Biochemist: The target is a putative bacterial DNA polymerase III subunit chi: MTRVDFYVLPDQKDNGRVLLACRLIDKAYHLGHTLYVLAASEAQAAALDDLLWTFRQDSFIPHERYPLTGENDSPILIGTRLAPDRHAQVLINFSNELPEDFARFERVVELVDQSPEVLAKSRERFRRYRDHGLTPETHKL

The starting design is a 65-residue minibinder: MSERYYELLTVLASVRVQLKLLKEERAAGIDVELTSKKIRVAERKEEAVLRQIAEEIEKYEEENQ

Structure prediction before any mutation:
């Protein structure tokens, strides 16, 4: 059964949700998990990709943009379309929608800050997960 | 130049130290396949950092036209 976790930041600082994602990706990578980041746009995917290289001086987290253009077996992928079958452990949802394939993942992570628009969309997705029979957990940071 | 630019220079120096250490480890024959994978990842980080440095230089030049 898919576990859904909502992480709620106490403010709406620039890049707050993106930096939180980088920390969660770092943890998932060092635990040996596959992880897919579903971005809302190609611009957001590019920004996440760049920041993941530089958010910590000593981070060397292998990751790639999806869809892939060559051979790789990176455990971390960032894209705007639905994840490939191999990446089915952790989904980080940056889209504004309920991911169509969310039930395929072991864990879905939702990132929330205090922006009114983000809060409103997040409450809607929380309700929709419950409508699918899940019990999302909320972590206030 | 921006604070971001100097942060990126620090990251670049760190990546280059890591690359040197990995290449020495590979030359010593320690777990060559794994070490080669780590070198490829570090090279990708170096490339990304260099691209971001170039972007910061472009921003500075545009602001100081």

How does it sit?

Structural biologist: Its second helix lies against target Trp53 and Phe60, with charge pairs to target Asp50 and Glu64. Its first helix reaches target Thr54, Gln57 and Phe60. All structures and binding outcomes here are computed, with no experimental support.

Biochemist: Binder Lys45 hydrogen-bonds to the backbone of target Trp53, Gln57 and Ser59, and binder Arg51 pairs with target Asp50. Does p.Lys45Thr with p.Arg51Tyr weaken or strengthen binding?

Structural biologist: It greatly weakens predicted binding. The mutant has no reliable placement. Threonine is probably too short for those bonds, and tyrosine lacks the charge, but their effects can't be separated.

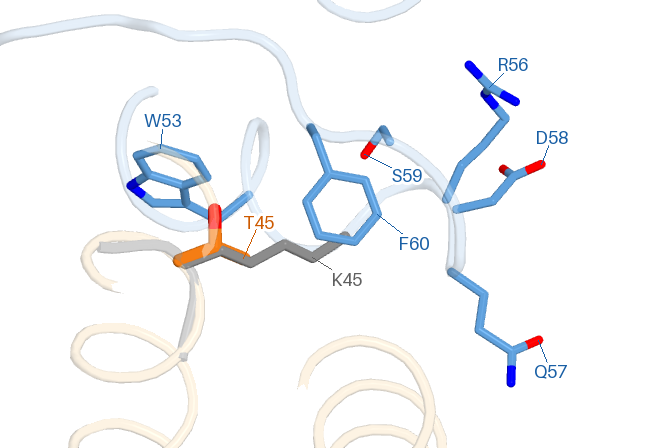
Replacement p.Lys45Thr on the earlier pose, old side chain gray and new orange, with target Trp53 and Arg56 through Phe60 in blue. In every panel, a dashed line is a polar contact in that particular model; the text follows the consensus of the predictions, so the two can differ.

Biochemist: Binder Ala42 rests against target Phe60. Gain, loss or no change from p.Ala42Leu?

Structural biologist: A predicted loss. Leucine still touches the ring, and contacts appear elsewhere, but binder Gln18 and Lys45 lose that ring, and Lys45 loses its bond to target Trp53. The extra bulk may displace them.

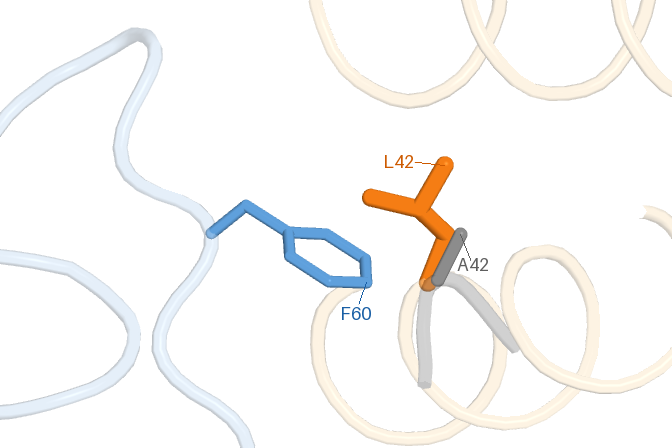
Replacement p.Ala42Leu beside target Phe60.

Biochemist: Binder Arg44 and Ala48 touch target Trp53, and the arginine also bonds to target Glu64 and the His63 backbone. Does p.Arg44Tyr with p.Ala48Val enhance binding?

Structural biologist: No, modelled binding falls sharply, with no dependable pose. Lost polar bonds, crowding at the tryptophan, or both could be responsible.

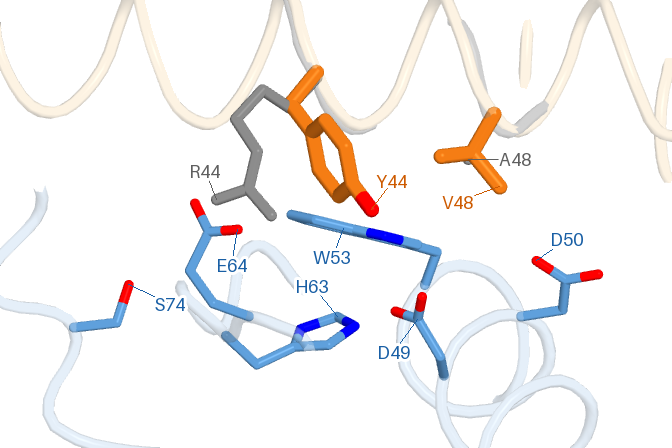
Replacements p.Arg44Tyr and p.Ala48Val on the earlier pose, near target Trp53, His63 and Glu64.

Biochemist: Binder Val15 only grazes target Phe60. Does p.Val15Thr, with p.Arg44Met removing that same arginine, weaken or strengthen binding?

Structural biologist: It weakens predicted binding. Thr15 remains peripheral, while Met44 keeps only target Trp53. Losing the arginine's hydrogen bond and salt bridge is a plausible cost.

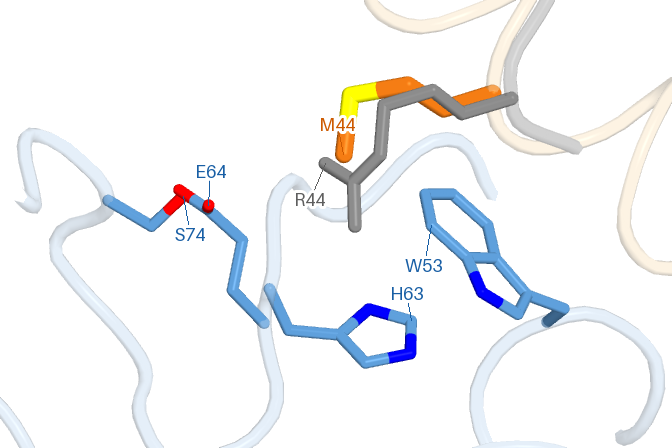
Replacement p.Arg44Met near target Trp53, His63 and Glu64.

Biochemist: Binder Gln18 lies against target Phe60. Gain, loss or no change from p.Gln18Tyr together with p.Arg44Met?

Structural biologist: A predicted gain, and this becomes the baseline, the design to beat. Tyr18 meets target Phe60, and Met44 touches target Trp53 and Glu64. Since Met44 also appears in the previous loss, ring packing by tyrosine may be what helps, though it isn't tested alone.

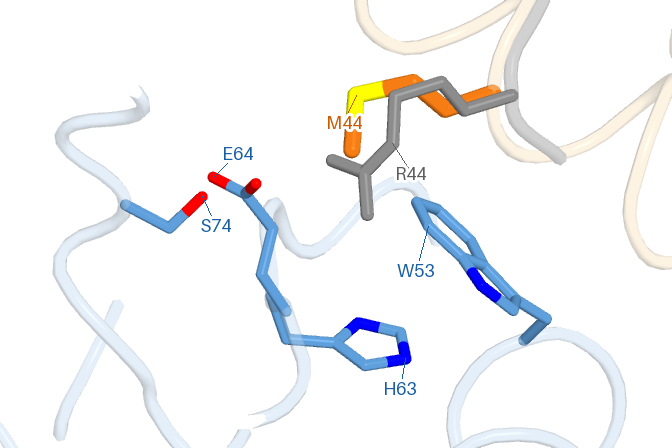
Replacement p.Arg44Met with target Trp53, His63, Glu64 and Ser74.

Biochemist: Binder Arg51 forms a salt bridge with target Asp50. Does p.Arg51Glu enhance binding?

Structural biologist: No, expected binding drops steeply, and no convincing pose remains. The likely cause is attraction turned to repulsion, with binder Glu55 already near that aspartate.

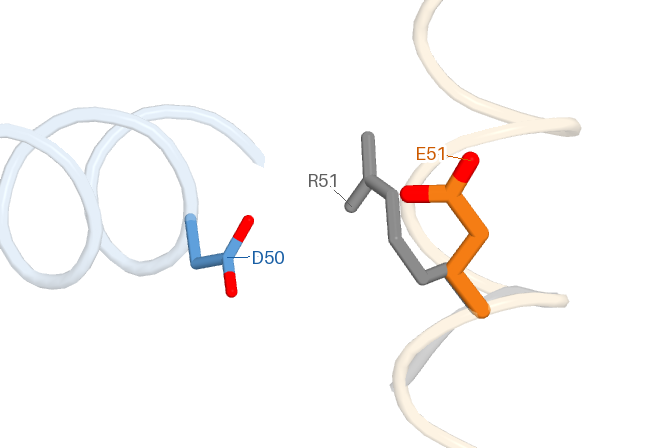
Replacement p.Arg51Glu on the earlier pose, beside target Asp50.

Biochemist: Binder Val41 nestles against target Trp53, Phe60 and Pro62, and binder Lys45 holds the target backbone. Does p.Val41Asn with p.Lys45Arg weaken or strengthen binding?

Structural biologist: It severely weakens predicted binding, leaving the placement uncertain. Asparagine puts a polar group into a hydrophobic patch, and arginine may not fit where lysine's compact tip does. Either could suffice.

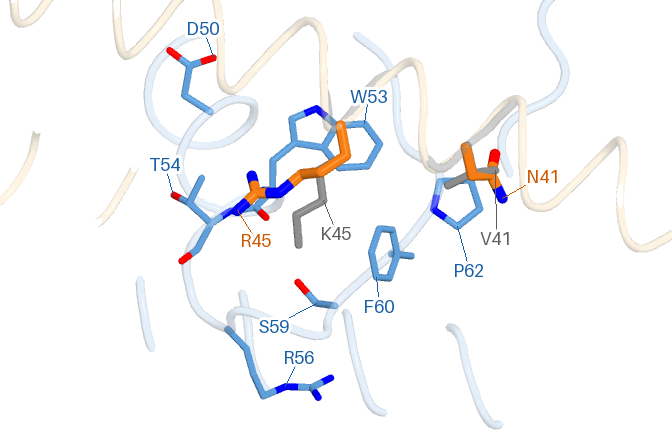
Replacements p.Val41Asn and p.Lys45Arg on the earlier pose, near target Trp53, Ser59, Phe60 and Pro62.

Biochemist: Binder Ala48 sits against target Trp53. Gain, loss or no change from p.Ala48Val alone?

Structural biologist: A computed loss. Valine keeps that contact, but binder Met44 leaves target Glu64 and binder Gln52 leaves target Asp50. A branched side chain may prop the helix away.

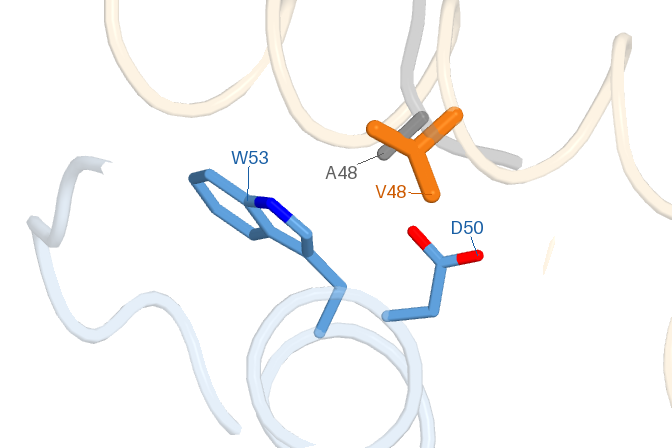
Replacement p.Ala48Val near target Asp50 and Trp53.

Biochemist: In this baseline, binder Val15 contacts target Phe60. Does p.Val15Thr alone enhance binding?

Structural biologist: No, predicted binding is essentially unaltered, so valine stays. Threonine only brushes the ring, suggesting this contact contributes little.

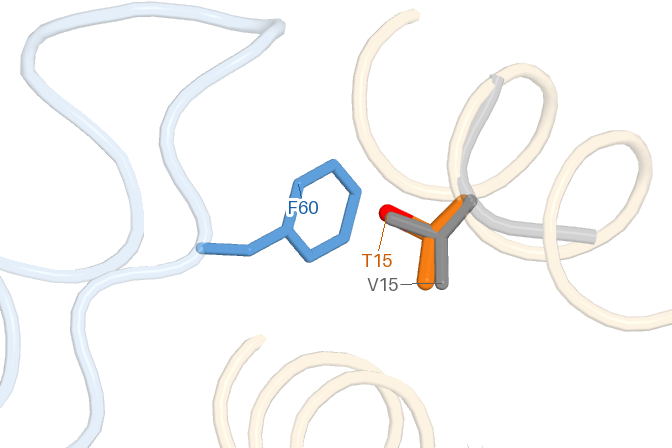
Replacement p.Val15Thr beside target Phe60.

Biochemist: Binder Ser14 touches target Gln57, and binder Ala48 touches target Trp53. Does p.Ser14Phe with p.Ala48Glu weaken or strengthen binding?

Structural biologist: It greatly weakens modelled binding, and no trustworthy pose emerges. Glutamate brings bulk and charge where even valine is unfavorable, though phenylalanine might also crowd the target loop.

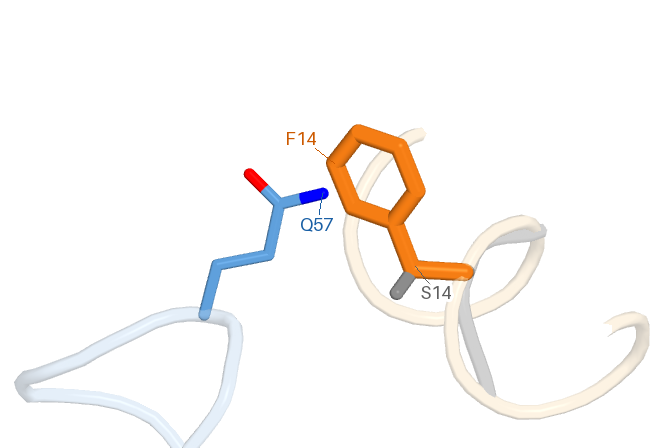
Replacement p.Ser14Phe on the earlier pose, beside target Gln57.

Biochemist: Binder Tyr18 leans on target Phe60. Gain, loss or no change from p.Tyr18Arg?

Structural biologist: No appreciable change is predicted, and tyrosine stays. Arginine covers the same ring, so a large side chain with a flat end may be enough.

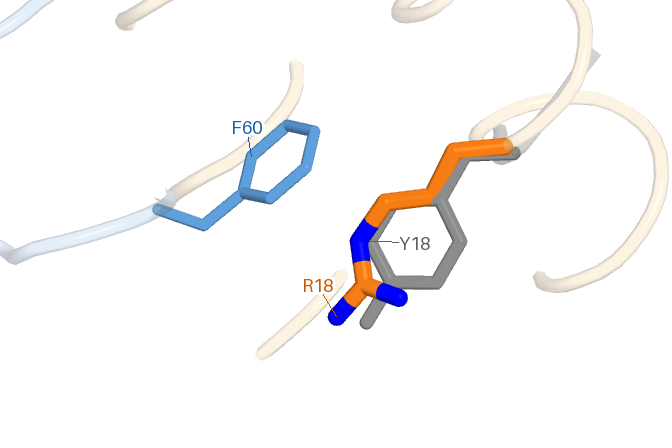
Replacement p.Tyr18Arg beside target Phe60.

Biochemist: Binder Gln52 touches target Asp50 and hydrogen-bonds to its backbone. Does p.Gln52Met enhance binding?

Structural biologist: Yes, it enhances predicted binding and joins the baseline. Methionine spans target Asp50, Trp53 and Thr54. Broader packing apparently outweighs losing both glutamine's bond and the one from binder Arg4 to target Thr54.

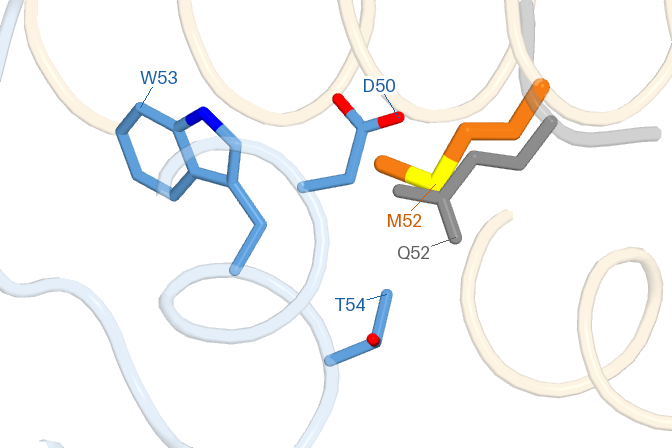
Replacement p.Gln52Met near target Asp50, Trp53 and Thr54.

Biochemist: Besides its backbone bonds, binder Lys45 lies along target Trp53 and Phe60. Does p.Lys45Tyr weaken or strengthen binding?

Structural biologist: It drastically weakens expected binding, with no credible placement. Tyrosine presumably cannot replace an ammonium group donating hydrogen bonds to several backbone carbonyls.

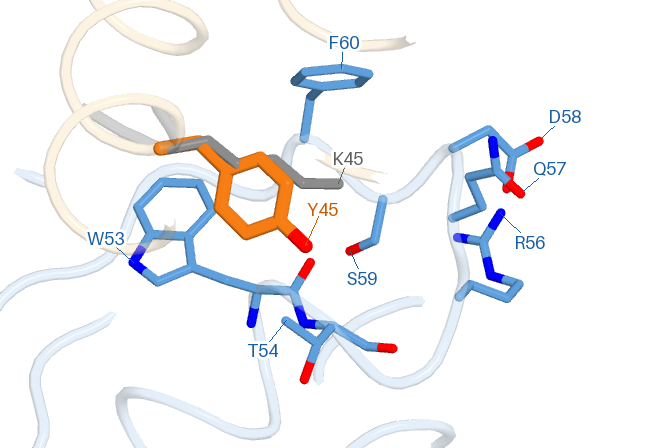
Replacement p.Lys45Tyr on the earlier pose, near target Trp53, Gln57, Ser59 and Phe60.

Biochemist: Binder Ser14 meets target Gln57, and binder Met52 covers target Asp50, Trp53 and Thr54. Gain, loss or no change from p.Ser14Leu with p.Met52His?

Structural biologist: A large predicted loss. Leu14 keeps its partner. His52 bonds to the target Asp50 backbone but misses Trp53, and binder Met44 leaves target Glu64. Poorer packing may contribute, but other contacts form, so the size of the loss is unexplained.

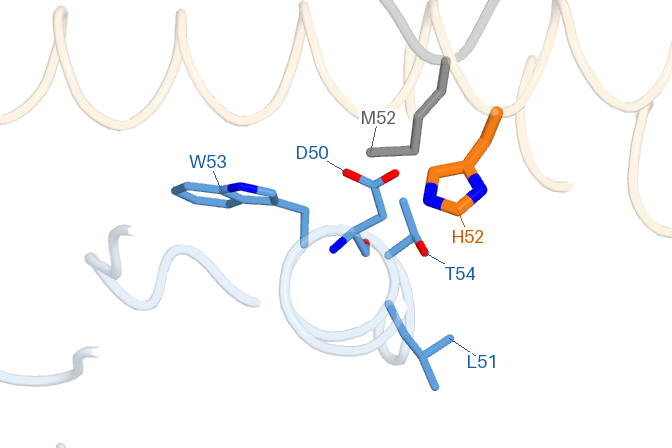
Replacement p.Met52His near target Asp50, Trp53 and Thr54.

Biochemist: Binder Ser14 and Val15 contact target Gln57 and Phe60, respectively. Does p.Ser14Ile with p.Val15Thr enhance binding?

Structural biologist: Yes, modelled binding improves, and both enter the baseline. Each keeps its partner, and binder Val11 now reaches target Gln57. Threonine's earlier neutrality hints that isoleucine's larger surface helps, but they may act together.

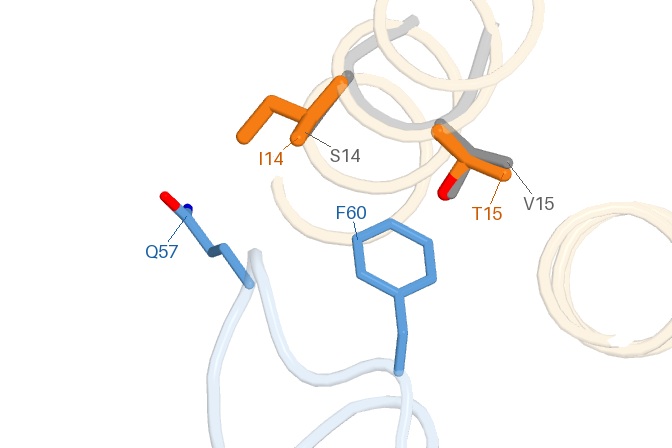
Replacements p.Ser14Ile and p.Val15Thr near target Gln57 and Phe60.

Biochemist: With binder Val11 against target Gln57, does p.Val11Thr weaken or strengthen binding?

Structural biologist: Neither; predicted binding is about steady, and valine stays. Thr11 and the binder Glu7 backbone hydrogen-bond to target Gln57, while binder Ile14 loses contact with it. The changes may cancel.

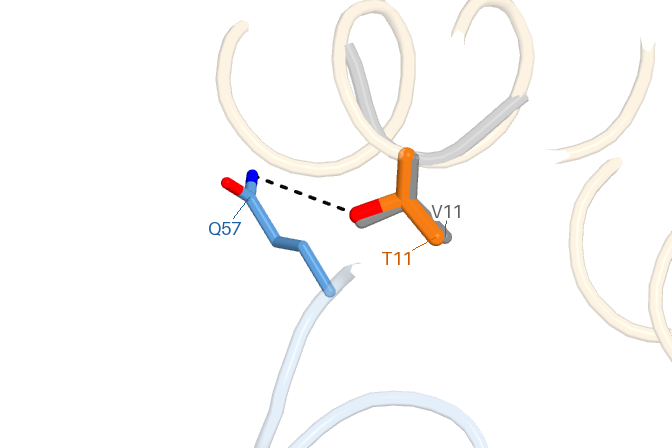
Replacement p.Val11Thr beside target Gln57.

Biochemist: Binder Met44 and Met52 both touch target Trp53, and reach target Glu64 and Asp50, respectively. Gain, loss or no change from p.Met44Arg with p.Met52Glu?

Structural biologist: A large computed loss. The binder sits differently, and neither new residue keeps a consistent contact. Arg44 is accommodated in the starting design, so suspicion falls on Glu52 repelling target Asp50, though that isn't isolated.

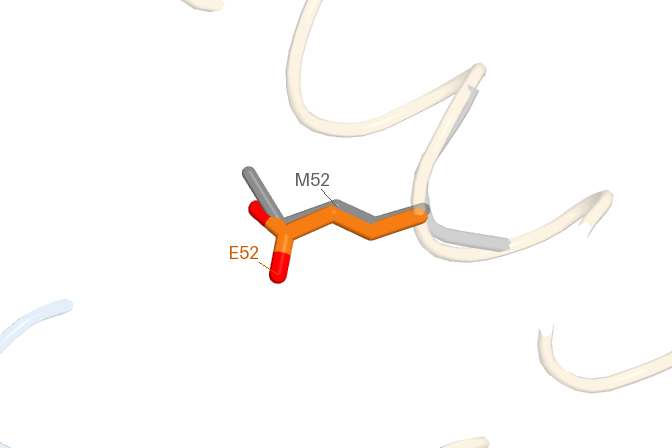
Replacement p.Met52Glu, with the old binder laid onto the new pose and no target residue near enough to draw.

Biochemist: Binder Ala42 touches target Phe60, and binder Arg51 pairs with target Asp50. Does p.Ala42Leu with p.Arg51His enhance binding?

Structural biologist: No, it sharply reduces predicted binding, leaving no reliable pose. Leucine is unfavorable alone in the starting design, and the shorter, mostly neutral histidine probably forfeits the salt bridge.

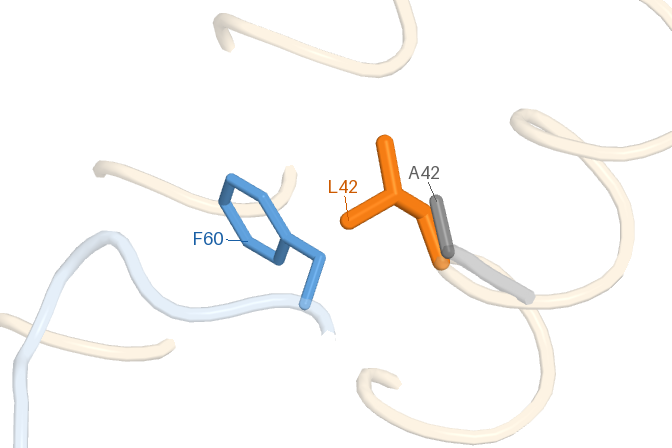
Replacement p.Ala42Leu with target Phe60.

Biochemist: Which design comes out best?

Structural biologist: The one carrying p.Ser14Ile, p.Val15Thr, p.Gln18Tyr, p.Arg44Met and p.Gln52Met. Its interface is confidently modelled, and its predicted binding is far better than at the start: MSERYYELLTVLAITRVYLKLLKEERAAGIDVELTSKKIRVAEMKEEAVLRMIAEEIEKYEEENQ

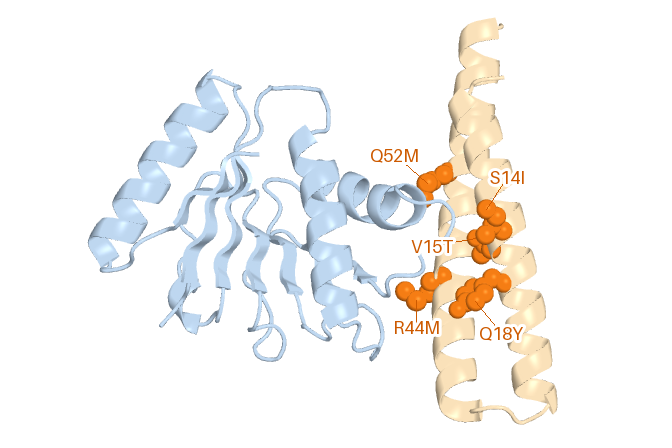
The final complex, with the target pale blue, the binder pale orange and side chains that differ from the start as orange spheres.

Biochemist: What does this target want from a binder?

Structural biologist: The predictions favor hydrophobic packing around target Trp53 and Phe60, secured by binder Lys45 bonding to the target backbone and binder Arg51 pairing with target Asp50. On the binder, they favor small alanines at 42 and 48, methionine at 52, and tyrosine or arginine at 18. Val41, Met44 and Ile14 belong to the best interface, though their evidence comes from paired replacements. Positions 11 and 15 accept valine or threonine.

They disfavor replacing binder Lys45 or Arg51, enlarging either alanine, and placing more acidic side chains near target Asp50. Extra hydrogen bonds alone don't ensure better predicted binding, especially when packing is lost in exchange.